# Single-residue changes in a nanobody against a DUF1203 protein

Target, a DUF1203 domain-containing protein from Bacteroidota (possibly one domain of it): MNTFRIVPLSKEYVSRIKATKIDAYGYPVVEQLASGYGPCRFSLKPFEPGKDKRLLLRHSPFEIANAFDQPGPIFIHKEEVAPYQNIHVFPPEIKADTKNFPLTLIGYNEDQKMVFTQLVKDDDVDILISQIFEEHKEVSYLHARNAEAGCYICKIERA

Starting binder, a 124-residue nanobody (VHH): QVQLVESGGGLVQAGDSLRVSCAGSGFTVSSWWVGWFRQAPGKEREFVASILPDGTINYADSVRGRFTISRDNAESMMYLQMNSLKPEDTAVYYCAAMDLSSGRRNPATLIFYWGQGTQVTVSS

Computed backbone of the complex, before any changes:
């Protein structure tokens, strides 16, 4: 029985960005050779620095215009890549690399208010997500973010 | 009902200036994102310039310093003044607009409106 699903950026979102090269805020996206590990928010895989090309854009993972709505930077691959597909498992390349991807989980309720926070640290993030959803019914969904940089990685919904 | 109609394209020589215009209807020019793109033969359409509702202007690096985007909110017009034209500027120029009103966070529901294009040809 699966308790959660990982929600990467949608294909429609990524296709629109690639077609216009304009983000949802009207700014041109920035094309660059990857200088870091990302990850890509579509494939949820790290970039290979010096080799992968990426697009930098402003993105809000929030749907309600309230005090918690916080746009920020994200990356996607410039080249065509598959979306993250193993949605009932936290992205293993991110999970395995705690040095580059220290994680925090932030929980929101249905009104888009922050109601929960937890650093992942040394815990198994798949187990932790399941425990949070079981024990904290007020949490409607989670965001995974880099615990140091604060950048949005992916949304996590109840399955 | 949103419509964008470009005009003012033509044949010019390198070094000349040309102004292309875009007439907008069915939206409020001052409250929308407006911009210009261009597409040369055999190439992908590329961003040229934009004005955001708050007046922020962006230019592609290839045209910065030579092109000037402007708008006339009272007449619902957008302009692209192109100076020091080069043969590399030869393209069909498209006017574009998008509603960036507050509360829109889902790019799949944001609609990007395009004009039909106007040809600019720069001979050496």
């Amino acid at each position: 029985m699966n308790t959660f699903r990982i929600v990467p950026l949608s294909k429609e979102y990524v296709s629109r960005i690639k077609a216009t090269k304009i983000d949802a805020y009207g700014y041109p996206v920035v094309e660059q050779l990857a200088s870091g590990y990302g990850p890509c928010r579509f494939s949820l895989k790290p970039f290979e620095p010096g080799k992968d090309k990426r697009l930098l854009l402003r993105h809000s993972p929030f749907e309600i215009a309230n005090a918690f709505d916080q746009p920020g930077p994200i990356f996607i691959h410039k080249e065509e890549v598959a979306p993250y597909q193993n949605i009932h498992v936290f992205p293993p390349e991110i999970k395995a690399d705690t040095k580059n991807f220290p994680l925090t989980l932030i929980g929101y309720n249905e009104d888009q208010k922050m109601v929960f926070t937890q650093l992942v640290k040394d815990d198994d993030v798949d187990i932790l997500i399941s425990q949070i959803f079981e024990e904290h019914k007020e949490v409607s969904y989670l965001h995974a973010r880099n615990a140091e940089a604060g950048c949005y990685i992916c949304k996590i919904e109840r399955a | 009902q949103v419509q964008l109609v470009e005009s003012g394209g033509g044949l010019v020589q390198a070094g000349d200036s040309l102004r292309v215009s875009c007439a907008g209807s069915g939206f409020t020019v001052s409250s929308w994102w407006v911009g210009w793109f261009r597409q040369a033969p055999g190439k992908e359409r590329e961003f040229v310039a934009s004005i955001l509702p708050d007046g922020t202007i962006n230019y592609a690096d290839s045209v910065r310093g030579r092109f000037t985007i402007s708008r006339d909110n009272a007449e619902s017009m957008m302009y692209l003044q192109m100076n020091s034209l080069k043969p590399e500027d030869t393209a069909v120029y498209y006017c574009a607009a998008m509603d960036l009103s507050s509360g829109r966070r889902n790019p799949a529901t944001l609609i990007f409106y395009w004009g039909q294009g106007t040809q600019v040809t720069v001979s050496s």

The site on the target comprised a helical stretch from Glu12 to Thr20, the following loop from Lys21 to Pro28, and loop residues between Ser60 and Asp69. The starting binder met it with all three complementarity-determining regions (CDRs) and the framework residues Phe37 and Phe47. Numbering is sequential along each chain and follows no antibody scheme.

All structures and outcomes reported here are computed predictions, and none has been verified by measurement. Each design was made from, and compared with, the best design so far, called the parent.

## 1. Met98Val

The binder was changed by Met98Val, and predicted binding improved. Met98, in CDR3, had packed against the target's Ile22, whereas the shorter valine made no consistent contact with the target. The binder's Leu100 also lost its contact with target Tyr25. These losses do not explain the gain, although a compact, β-branched residue may have supported the base of CDR3 better. This design became the parent.

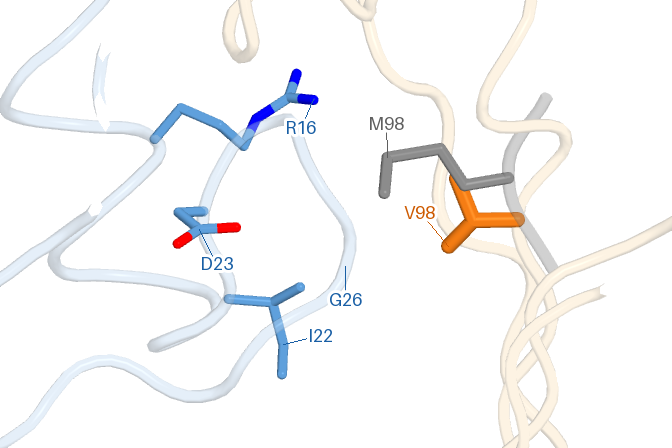
Met98Val near target Arg16, Ile22, Asp23 and Gly26, with the old side chain in gray, the new one in orange and target residues in blue. In every panel, a dashed line is a polar contact in that particular model; the text follows the consensus of the predictions, so the two can differ.

## 2. Pro107Tyr

The Pro107Tyr variant showed neither gain nor loss in predicted binding. Pro107, in CDR3, lay against target Tyr13, Ile17 and Ala24, and its backbone hydrogen-bonded to Arg16. Tyrosine kept these interactions, added packing on Arg16 and Asp23, and hydrogen-bonded to Thr20 and the Ile22 backbone. Contacts also appeared elsewhere, including a salt bridge from binder Glu44 to target Lys78. The richer interface brought no net advantage, and proline was retained.

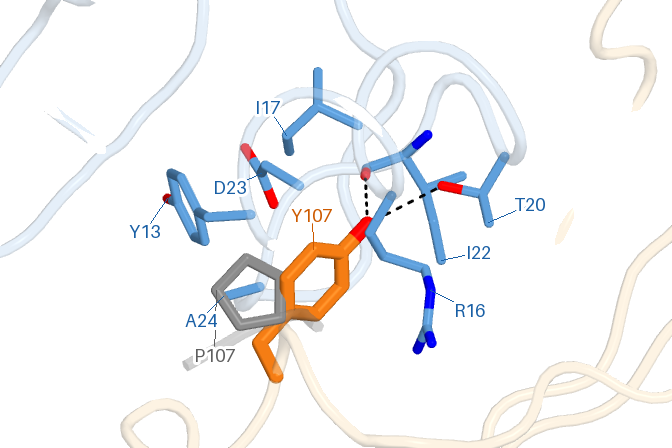
Pro107Tyr with target Tyr13, Arg16, Ile17, Thr20, Ile22, Asp23 and Ala24.

## 3. Leu110Arg

For predicted binding to the target, Leu110Arg was harmful. Leu110, in CDR3, interacted through a backbone hydrogen bond to target Arg16. Arginine preserved that bond, packed on target Ala24 and hydrogen-bonded to its backbone. The cost of confining a flexible, positively charged side chain near Arg16 may have outweighed these additions. The change was dropped.

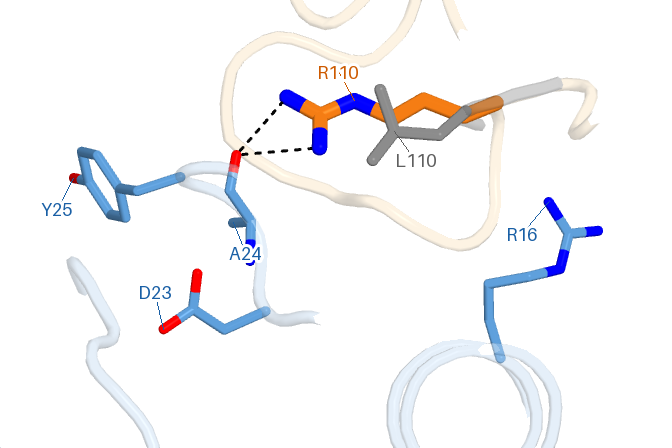
Leu110Arg with target Arg16, Asp23, Ala24 and Tyr25.

## 4. Asn58Phe

Changing the binder by Asn58Phe had no net effect on modelled binding. Asn58, in CDR2, rested on target Pro28. Phenylalanine reached both Pro28 and Tyr27, and binder Leu100 regained its contact with target Tyr25. Aromatic rings often pair well with proline and tyrosine, but here the extra packing apparently added little, so asparagine stayed.

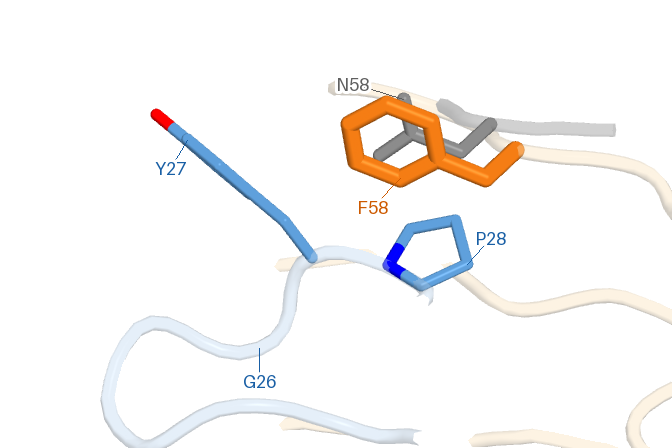
Asn58Phe with target Gly26, Tyr27 and Pro28.

## 5. Phe112Tyr

The Phe112Tyr variant was predicted to bind about as well as the parent. Phe112, in CDR3, packed against target Thr20 and Ile22, at the junction of helix and loop. Tyrosine held on to Thr20 but not Ile22, and its hydroxyl found no hydrogen-bond partner on the target. Keeping an aromatic ring may have been enough to preserve the fit. The parent was unchanged.

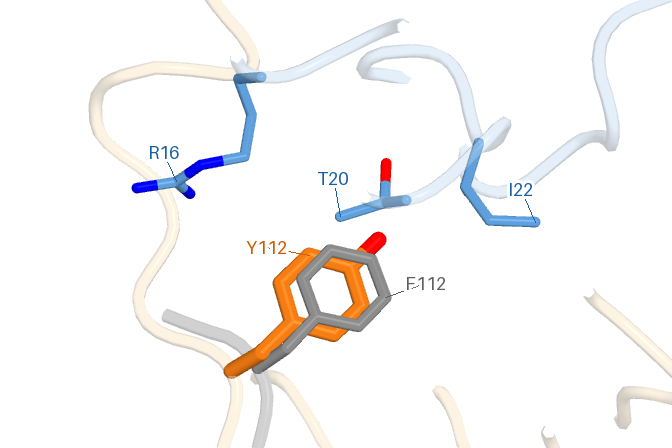
Phe112Tyr with target Arg16, Thr20 and Ile22.

## 6. Gly103Ala

Gly103Ala was detrimental to computed binding. This CDR3 position only grazed target Ala24, whether it held glycine or alanine, so the contacts do not account for the decline. Glycine can adopt backbone angles that are unfavorable for other residues, and the loop may have depended on that freedom. Glycine was kept.

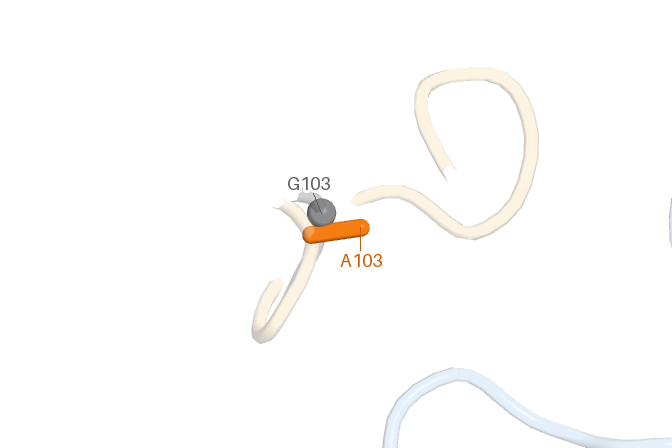
Gly103Ala, with no target residue close enough to be drawn.

## 7. Phe112Leu

When the binder was changed by Phe112Leu, predicted binding weakened. Leucine still touched target Thr20 but lost the contact that phenylalanine had made with Ile22. Binder Phe47 also left Ile22, and the backbone of binder Ala108 lost its hydrogen bond to target Arg16. Tyrosine had given up Ile22 without penalty, so the absence of a broad ring and the wider loosening were the likelier causes. The change was not carried forward.

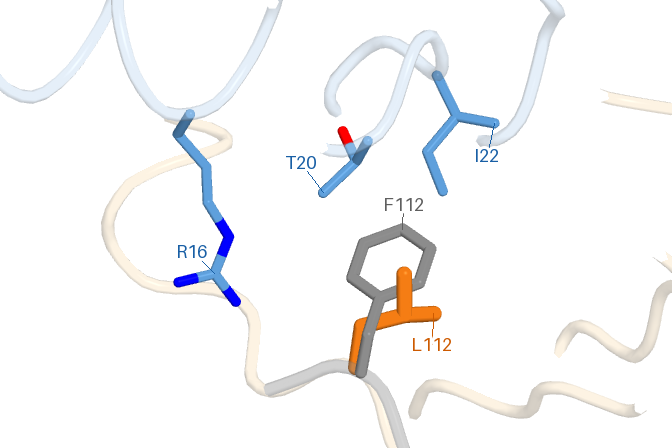
Phe112Leu with target Arg16, Thr20 and Ile22.

## 8. Phe112Ala

The Phe112Ala variant was predicted to bind far worse than the parent. Alanine maintained contact with neither target Thr20 nor Ile22. In the framework, binder Phe37 shifted from Ile22 to Thr20 and binder Phe47 lost Ile22, while binder Pro107 separated from target Ile17. The ring at position 112 therefore seemed to support a whole hydrophobic cluster around Ile22, which a methyl group could not do. Phenylalanine remained.

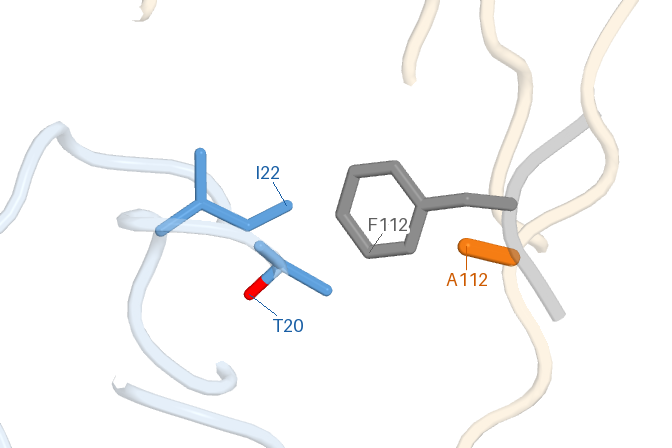
Phe112Ala with target Thr20 and Ile22.

## 9. Leu52Phe

For predicted binding, Leu52Phe was severely harmful. Leu52, in CDR2, had packed against target Tyr27. With phenylalanine, the binder could not be placed on the target with any confidence, so no new contacts could be assigned. A larger, rigid ring may not have fitted against this part of the target loop. The design was discarded.

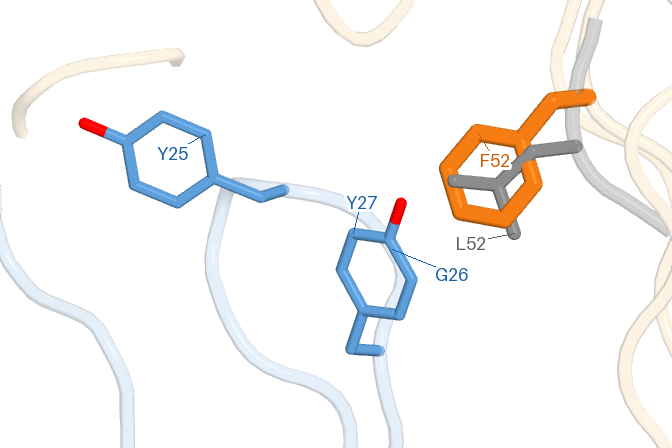
Leu52Phe with target Tyr25, Gly26 and Tyr27.

## 10. Ala108Asp

The binder was changed by Ala108Asp, which impaired modelled binding. Ala108, in CDR3, packed on target Glu12 and hydrogen-bonded to Arg16 through its backbone. Aspartate kept that bond and added one to target Ser10, but placed a negative charge close to Glu12. Binder Pro107 lost target Ile17 and Ala24, although binder Leu100 picked up Tyr25. Charge repulsion probably outweighed the new interactions, and alanine was retained.

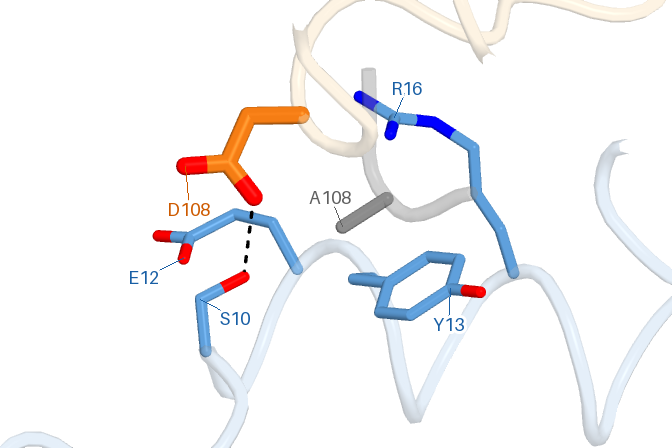
Ala108Asp with target Ser10, Glu12, Tyr13 and Arg16, the old binder laid onto the new pose.

## 11. Phe112Trp

The Phe112Trp variant was predicted to bind better and became the new parent. Tryptophan packed on the same target residues as phenylalanine, Thr20 and Ile22. With no new partner, the gain most plausibly came from the larger indole ring covering that surface more fully. This reading agreed with the rest of the series, in which tyrosine matched phenylalanine, leucine fell short and alanine fell much further.

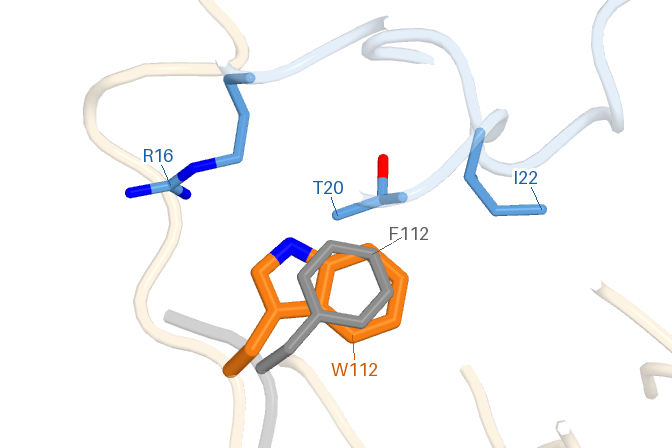
Phe112Trp with target Arg16, Thr20 and Ile22.

## 12. Leu52Tyr

Leu52Tyr was highly damaging to computed binding. Where leucine had rested against target Tyr27, tyrosine yielded no reliable model of the complex. Phenylalanine had done the same in the earlier parent, which pointed to the bulk and shape of the ring, more than the hydroxyl, as the likely problem. Leucine was kept.

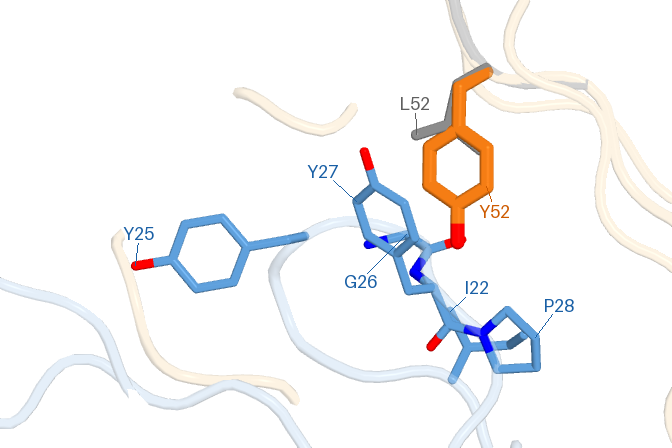
Leu52Tyr with target Ile22, Tyr25, Gly26, Tyr27 and Pro28, the variant laid onto the earlier design's pose.

## 13. Asn58Phe

The binder, now carrying Trp112, was again changed by Asn58Phe, with no net effect on predicted binding. As before, the ring added target Tyr27 to the existing Pro28 contact. Binder Phe37, Leu52 and Leu100 also gained packing on target Thr20, Gly26 and Tyr25, respectively. The same result in both parents suggested that position 58 tolerated a ring without profiting from it. The change was not adopted.

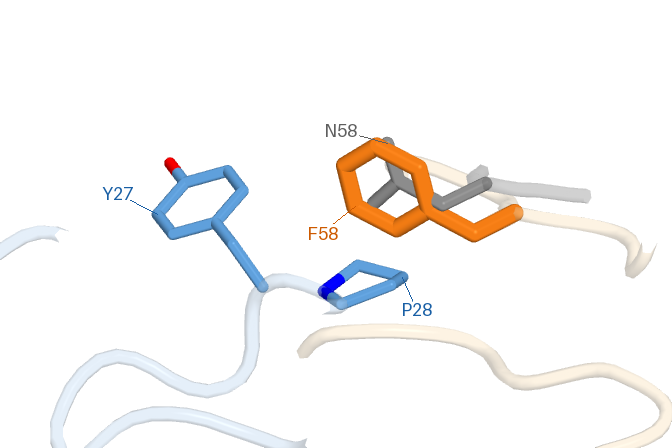
Asn58Phe with target Tyr27 and Pro28.

## 14. Leu100Phe

The Leu100Phe variant neither gained nor lost in modelled binding. Leu100, in CDR3, touched only target Gly26, while phenylalanine spread across Ile22, Ala24, Tyr25 and Gly26. The loop evidently had room for a ring here, but the added contacts may have been too superficial to matter. The parent stood.

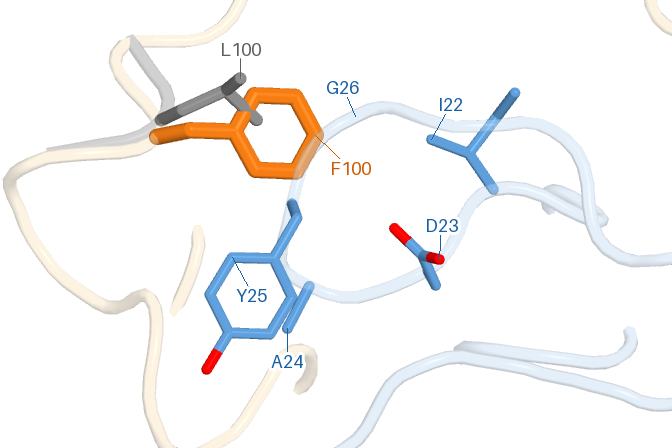
Leu100Phe with target Ile22, Asp23, Ala24, Tyr25 and Gly26.

## 15. Asn106Phe

For binding to the target, Asn106Phe was predicted to be very harmful. Asn106, in CDR3, had only brushed target Tyr13, and phenylalanine formed no lasting contact. The neighboring binder residue Pro107, however, lost both its backbone hydrogen bond to target Arg16 and its packing on Ile17. The small, polar asparagine may therefore have helped shape the loop that presented Pro107. It was left in place.

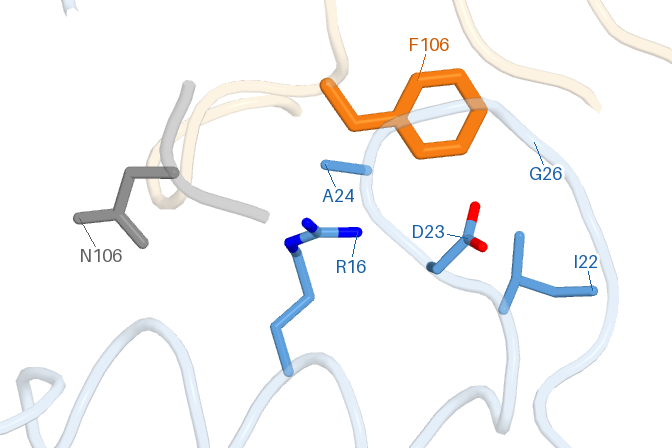
Asn106Phe with target Arg16, Ile22, Asp23, Ala24 and Gly26, the old binder laid onto the new pose.

## 16. Arg105Leu

Changing the binder by Arg105Leu led to a large fall in predicted binding. Arg105, in CDR3, packed against target Ala65 and formed a salt bridge with Asp69. Leucine, shorter and uncharged, lost both and made only glancing contact with target Ala24 and Tyr25. Binder Leu100 also came away from target Gly26. Arginine's reach and charge probably anchored CDR3 to this separate part of the site, and it was retained.

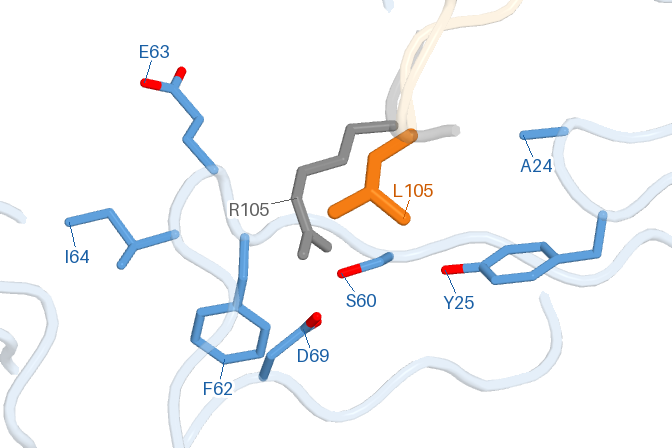
Arg105Leu with target Ala24, Tyr25, Ser60, Phe62, Glu63, Ile64 and Asp69.

## 17. Pro107Ala

The Pro107Ala variant was predicted to bind worse and was dropped. Alanine kept proline's packing on target Tyr13, Ile17 and Ala24 and the backbone hydrogen bond to Arg16. Binder Leu100 and Ala108 even gained contacts with target Tyr25 and Tyr13, respectively, so the contacts did not explain the loss. Because tyrosine had been tolerated here, poorer filling of the space seemed a likelier cause than the loss of proline's rigidity alone.

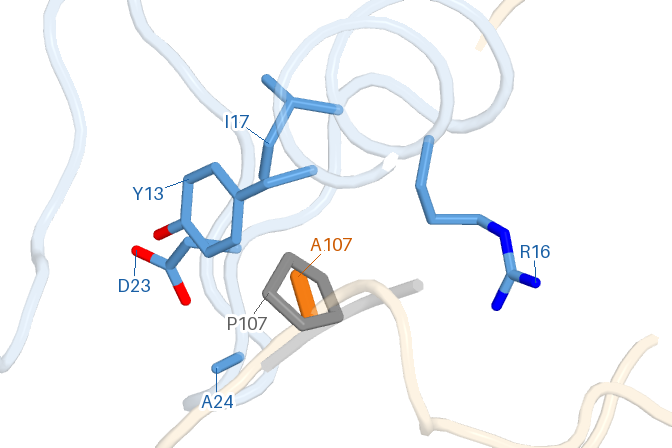
Pro107Ala with target Tyr13, Arg16, Ile17, Asp23 and Ala24.

## Final design and the target's preferences

The best design overall was Met98Val/Phe112Trp, from design 11. It was predicted to bind far better than the starting nanobody, with an interface modelled at moderate confidence.

Final sequence: QVQLVESGGGLVQAGDSLRVSCAGSGFTVSSWWVGWFRQAPGKEREFVASILPDGTINYADSVRGRFTISRDNAESMMYLQMNSLKPEDTAVYYCAAVDLSSGRRNPATLIWYWGQGTQVTVSS

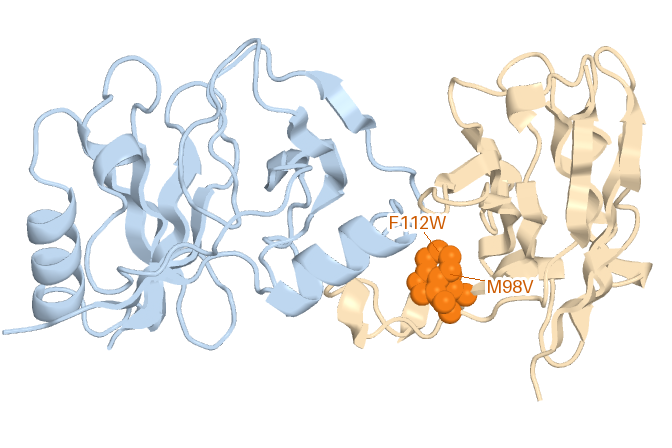
The final complex, with the target in pale blue, the binder in pale orange and the side chains that differ from the start as orange spheres.

The predictions favored a hydrophobic cluster around target Ile22, formed by binder Trp33, Phe47 and Trp112. Position 112, which also covered target Thr20, called for a large aromatic side chain, with tryptophan the best of those tried. At position 98, valine was preferred to methionine despite making no steady contact. Trp33 also hydrogen-bonded to the backbone of target Gly26, and framework Glu44 formed a salt bridge with target Lys21, but neither these residues nor Phe47 were varied.

Along the target helix, Arg16 was held by the backbone of binder residues 107, 108 and 110. The models favored proline or tyrosine over alanine at 107, alanine over aspartate at 108, and leucine over arginine at 110. They also favored the long, positive Arg105 opposite target Asp69, and Leu52 against target Tyr27.

The changes to avoid, according to the predictions, were phenylalanine or tyrosine at 52, smaller aliphatic residues at 112, loss of the arginine at 105, and added charges matching those of target Glu12 or Arg16. Gly103 and Asn106 were best left alone although they scarcely met the target, probably because they shaped CDR3. Extra contacts from rings at 58, 100 and 107 brought no predicted benefit.